The target is an OmpR/PhoB-type domain-containing protein from Lachnospiraceae, and the sequence used here may represent a single domain of it.

Target sequence: MQNILEERVHFGKWDIEFKKKRMIYDGTEIVITDLQWDILEFLMSDSELSFSIKEIAYATNIEVYEAQIYVEELLKTIKEQTGSAIVQKNEERYSFVEITN

Starting nanobody (VHH) sequence: QVQLVESGGGLVQAGGSLRLSCAASGSISIDNLMGWYRQAPGKERELVAAILATGVAAYADSVKGRFTISRDNAKNTVYLQMNSLKPEDTAVYYCNFVQHTYIGGRRYREEYWGKGTPVTVSS

Computed backbone of the complex, before any changes:
């Protein structure tokens, strides 16, 4: 018998509720904008792949300069509030990585 | 609707400084990006700097280390501090405001421009 579950991902100290657009780290909610959430969902759609700013902008239907700023803000927000690196930047490419520790 | 009021331009000698400001008013969403573009005669308009309400900013390579963008969220006002000005910085500077709003599950991009503020840097 298979139950329909709420779309939720739990790993390490993270609890991410996709339908509610909520990010919880170690019991504390991490607040991001709706646009930053759209970017995060795109990065998570193919986890362990990396994307350029142009690819992110195209996928989320925003301008390239907007994507640059919003993605950098997303990285900063997560790093400053949690110390976690679930969104990573490597040579001008960005990825989502499930970090368990 | 969003209205933008720019100020602070003018004539300055090379090596000098100017501070531009741009106040936004109207129906402002929290998810907005404010910034500055410039256009010199015969050239395309180019991004100078942009900043989110959180303070995260981006700069054109040509102004990094000389210009600083900042904002006062209580006043919905963005500032551009321009130091070590060069004749190449001569242009009309335009305030730019972009916001994204969600209505009925669709995202709408709104973009607004100021009237422009001339900056002339003489040698």

The site is largely helical, comprising target D34, L35, D38, T60 and an exposed stretch from Y65 to K76, with loop residues T33 and N61 to E63 alongside. Numbering runs sequentially along each chain and follows no antibody scheme. All structures and outcomes come from computation, and no affinity has been measured. Each round makes substitutions in the nanobody and compares the result with the baseline, the best design up to that point.

Round 1 introduces D31Y in CDR1, which is disfavored by the calculation. The tyrosine rests against target T33 just as the aspartate does, and binder A50 gains a contact with target Y65. These contacts do not explain the decline, and the starting design remains the baseline.

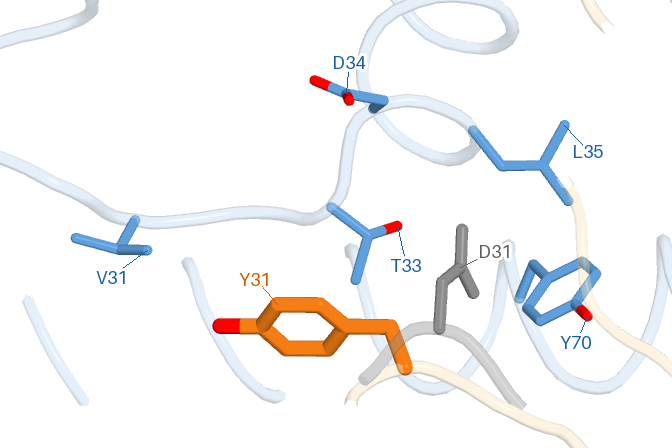
D31Y near target T33, L35 and Y70, with the old side chain in gray, the new one in orange and target residues in blue. The close-ups each come from a single predicted structure, whose polar contacts are dashed; the discussion ignores those that don't recur across predictions.

Round 2 combines V98Y and Y102N in CDR3. The modelled interface deteriorates sharply, and the nanobody can no longer be placed reliably. In the baseline, V98 only grazes target Y65 and E66, while Y102 lies against target D34 and hydrogen-bonds to D38. Crowding at 98, loss of the ring at 102 or both could be responsible. The pair is dropped.

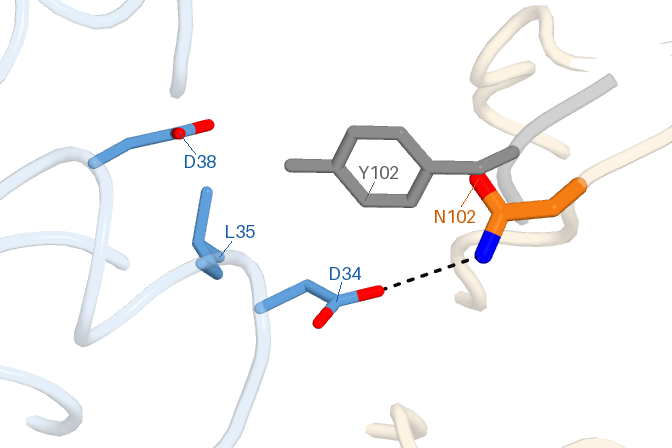
Y102N with target D34, L35 and D38.

In round 3, A58L in CDR2 is predicted to strengthen binding. The alanine contacts target I69, whereas the leucine reaches Y65 and Q68. The larger nonpolar side chain probably covers more of the helix surface, outweighing a lost contact between binder L33 and target E66. L58 enters the baseline.

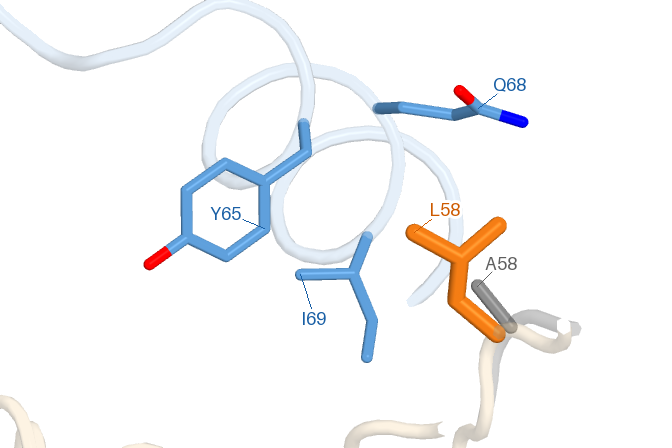
A58L with target Y65, Q68 and I69.

Round 4 makes L52S, also in CDR2, and the modelled interface improves. Leucine's packing against target I69, Y70 and E73 gives way to a hydrogen bond from serine to E73. CDR1 also gains contacts, with binder I30, D31 and L33 meeting target T33, L35 and E66, respectively. A small hydroxyl side chain plausibly suits the carboxylate and lets the neighboring loop settle closer. S52 is carried forward.

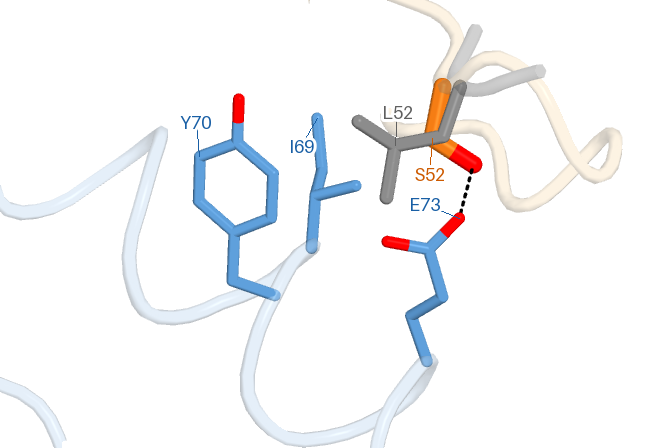
L52S with target I69, Y70 and E73.

The CDR3 substitution R107Y in round 5 is expected to hurt. The arginine lies against target L35, forms a salt bridge with D38 and hydrogen-bonds to the backbone of T60 and N61. Tyrosine instead packs against D34, L35 and D38 and bonds to the backbone of D34 and L35, while binder Y102 loses its own bonds to that backbone. The ring may compete with Y102, and it removes a positive charge from an acidic patch. R107 stays.

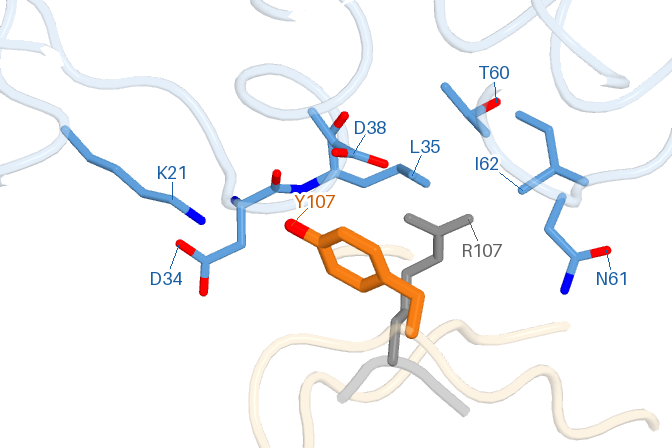
R107Y with target D34, L35, D38, T60 and N61.

Round 6 pairs A53R in CDR2 with H100Y in CDR3, a combination favored by the calculation. Position 53 only skims target E73 before and after. At 100, tyrosine retains histidine's contact with target L35 and hydrogen bond to E66, and adds packing against I62, E66 and Y70. The backbone of binder N32 also gains a hydrogen bond to target Y70. Fuller packing at 100 is a plausible explanation, but neither substitution is tested alone, and arginine could contribute through longer-range attraction to the acidic surface. Both join the baseline.

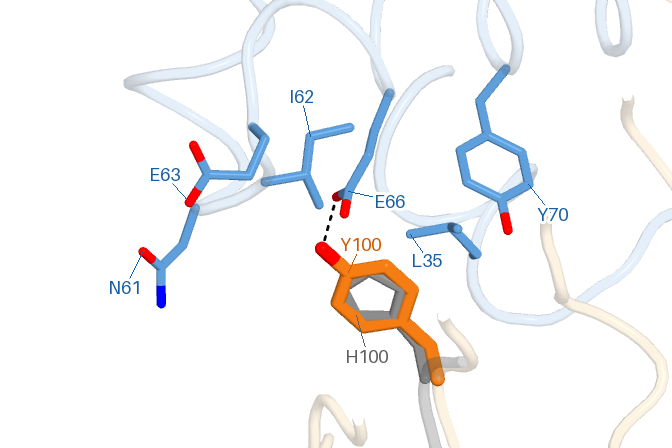
H100Y with target L35, I62, E66 and Y70.

With L33Y in CDR1, round 7 is expected to reduce affinity. Leucine sits against target E66, I69 and Y70; tyrosine adds hydrogen bonds to Y65 and E66 but leaves I69. Binder I30 and D31 also lose their contacts with target T33 and L35, respectively, although D31 gains others with Y70. The larger ring appears to shift CDR1 at a cost that the new bonds do not repay, and L33 is retained.

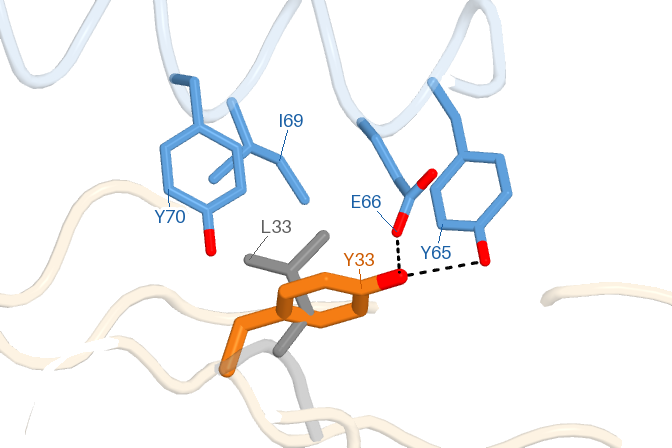
L33Y with target Y65, E66, I69 and Y70.

Round 8 tests R107K and leaves predicted binding essentially unchanged. Lysine keeps the hydrogen bond to the backbone of target T60 but loses arginine's contacts with L35, D38 and N61. The D38 salt bridge thus appears dispensable, perhaps because a long, positively charged side chain still complements the area. The baseline keeps arginine.

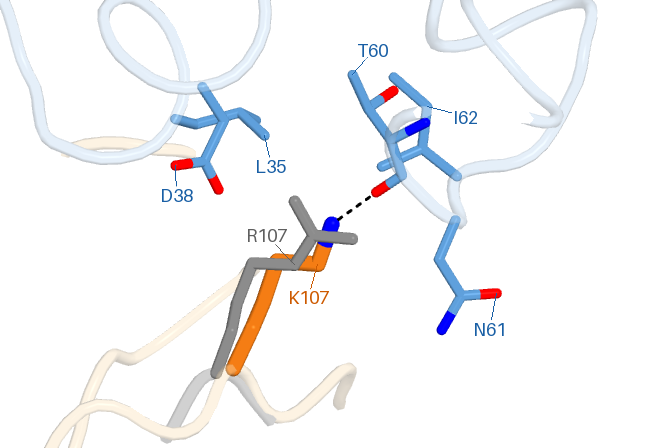
R107K with target L35, D38, T60 and N61.

For L33I in round 9, the calculation shows no clear preference. Isoleucine meets the same target residues as leucine, E66, I69 and Y70, suggesting that an aliphatic side chain of this size fits with either branching pattern. The substitution is not adopted.

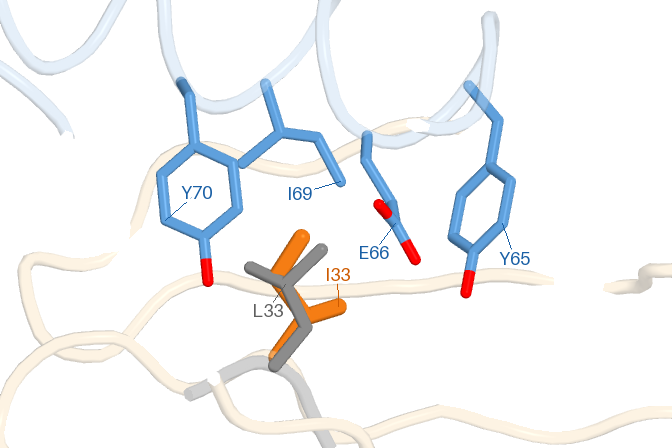
L33I with target E66, I69 and Y70.

Round 10 introduces A50G and V56Y in CDR2, which together are predicted to weaken binding greatly. Position 50 is marginal to the interface with either residue. At 56, tyrosine keeps valine's packing against target I69 and E72 but loses E73, and the backbone of binder D31 loses its hydrogen bond to target Y70. These modest changes do not fully explain so large a decline. Glycine may loosen the scaffold or tyrosine may fit poorly, and neither is kept.

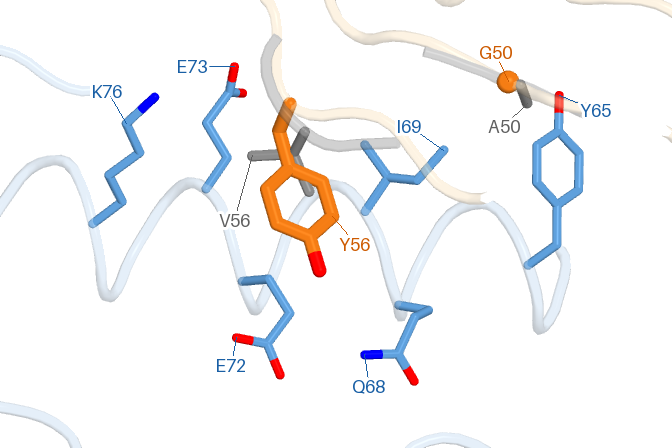
V56Y and A50G with target Y65, I69, E72 and E73.

In round 11, R107N is disfavored by the calculation. Asparagine still hydrogen-bonds to target T60 and N61 but gives up L35 and D38, and new contacts from binder Y100 and R109 to target E63 do not compensate. Since lysine loses the same partners without a clear penalty, the missing charge or shorter reach is the likelier cause. The baseline stands.

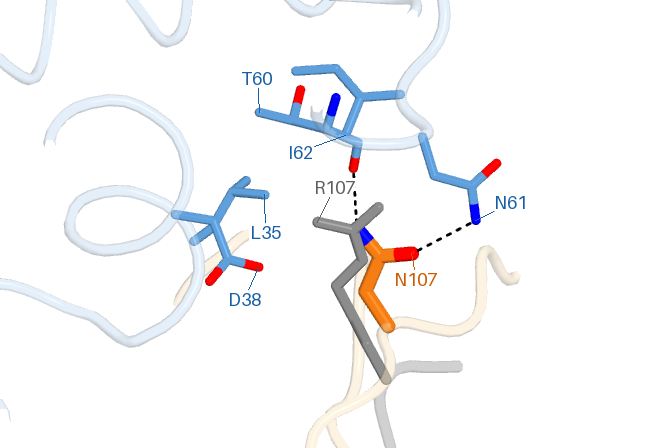
R107N with target L35, D38, T60 and N61.

Round 12 makes Y100W, and the modelled interface holds about level. Tryptophan preserves the packing against target L35, I62, E66 and Y70 but lacks the hydrogen bond to E66, with small rearrangements around binder D31 and T54. This suggests that aromatic coverage matters more here than that bond. Y100 remains.

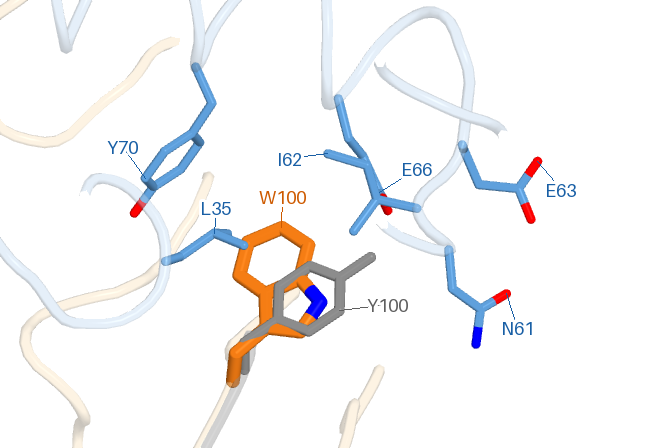
Y100W with target L35, I62, E66 and Y70.

Round 13 changes CDR1 with D31M and N32D, and the pair is expected to hurt. D31 contacts target T33, L35 and Y70 through packing and hydrogen bonds, whereas methionine finds no stable partner. Position 32 loses its backbone hydrogen bond to target Y70, and binder I30 leaves target T33. This part of the loop seems to disengage, although the effect cannot be assigned to either substitution. Both are discarded.

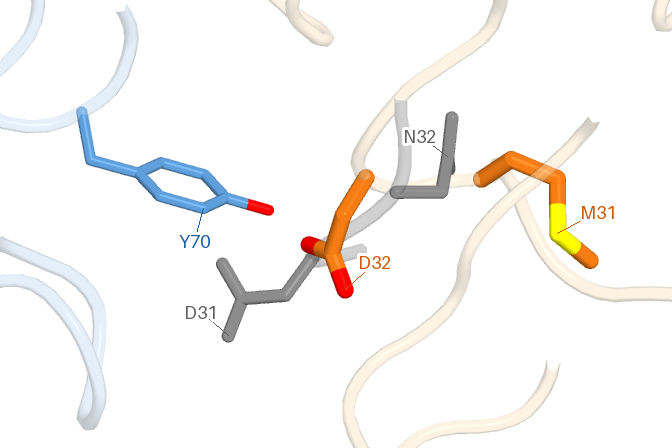
D31M and N32D near target Y70, with the old binder superimposed on the new pose.

Under L58W and R107S in round 14, the modelled interface deteriorates. Tryptophan keeps the contacts that L58 now makes with target Y65, Q68 and I69, and adds a hydrogen bond to Q68. Serine retains none of arginine's contacts, and binder Y100 and Y102 lose packing against target Y70 and D38, respectively. A cost from serine would agree with the other uncharged variants at 107, but tryptophan's own effect is unresolved. The baseline is unchanged.

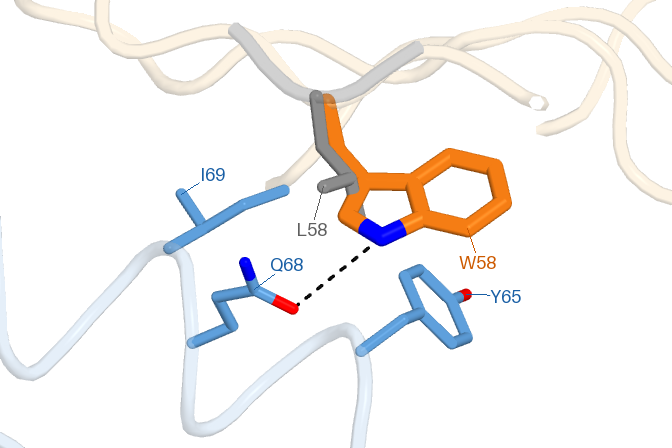
L58W with target Y65, Q68 and I69.

Round 15 combines L33I and R107K, with no appreciable change in expected affinity. Isoleucine again reproduces leucine's packing, and lysine again keeps only the bond to the backbone of target T60. The substitutions appear as well tolerated together as apart, and neither is carried forward.

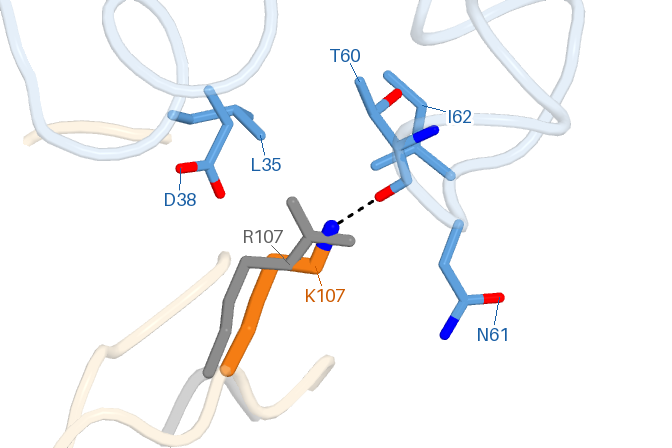
R107K with target L35, D38, T60 and N61.

In round 16, T54L in CDR2 is roughly neutral in the calculation. Leucine keeps the packing against target E73 and the backbone hydrogen bond to K76, but loses threonine's hydrogen bonds to E73. Binder D31 also comes close to the like-charged target E73. Nonpolar contact may offset these costs, and T54 is retained.

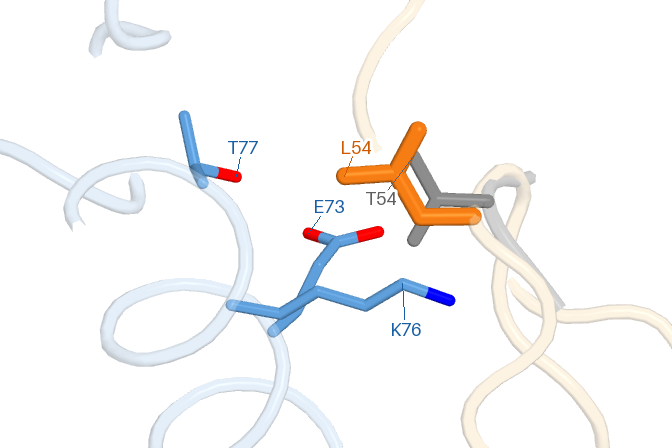
T54L with target E73, K76 and T77.

The best design overall is that of round 6, carrying L52S, A53R, A58L and H100Y. It has a confidently modelled interface and is predicted to bind far more strongly than the starting nanobody.

Final sequence: QVQLVESGGGLVQAGGSLRLSCAASGSISIDNLMGWYRQAPGKERELVAAISRTGVALYADSVKGRFTISRDNAKNTVYLQMNSLKPEDTAVYYCNFVQYTYIGGRRYREEYWGKGTPVTVSS

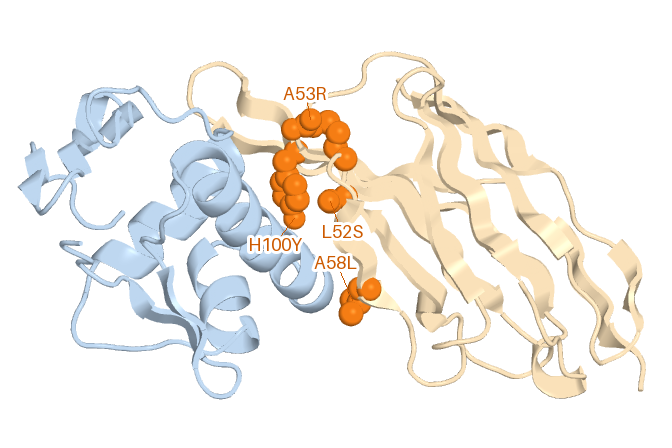
The final complex, with the target in pale blue, the binder in pale orange and side chains that differ from the start as orange spheres.

Against this target, the predictions favor nonpolar coverage of the helix face around Y65, I69 and Y70, bordered by polar partners for the acidic residues. On the binder, that means leucine or isoleucine at 33, leucine over alanine at 58, and serine over leucine at 52, beside target E73. Position 100 accommodates tyrosine or tryptophan between target L35, I62, E66 and Y70, although the gain over histidine is seen only together with A53R. Position 107 favors a long, positively charged side chain, either arginine or lysine, while 54 accepts threonine or leucine. Binder D31 and N32 secure CDR1 in the model, Y102 engages target D34, L35 and D38, and R109, never varied, pairs with target E66.

The calculations disfavor tyrosine at binder 31 or 33 and the uncharged replacements tried at 107. They also disfavor D31M with N32D and, most strongly, V98Y with Y102N and A50G with V56Y, without showing which member of each pair is responsible. Added bulk or a new hydrogen bond is not by itself expected to help, particularly where neighboring residues lose their contacts in exchange.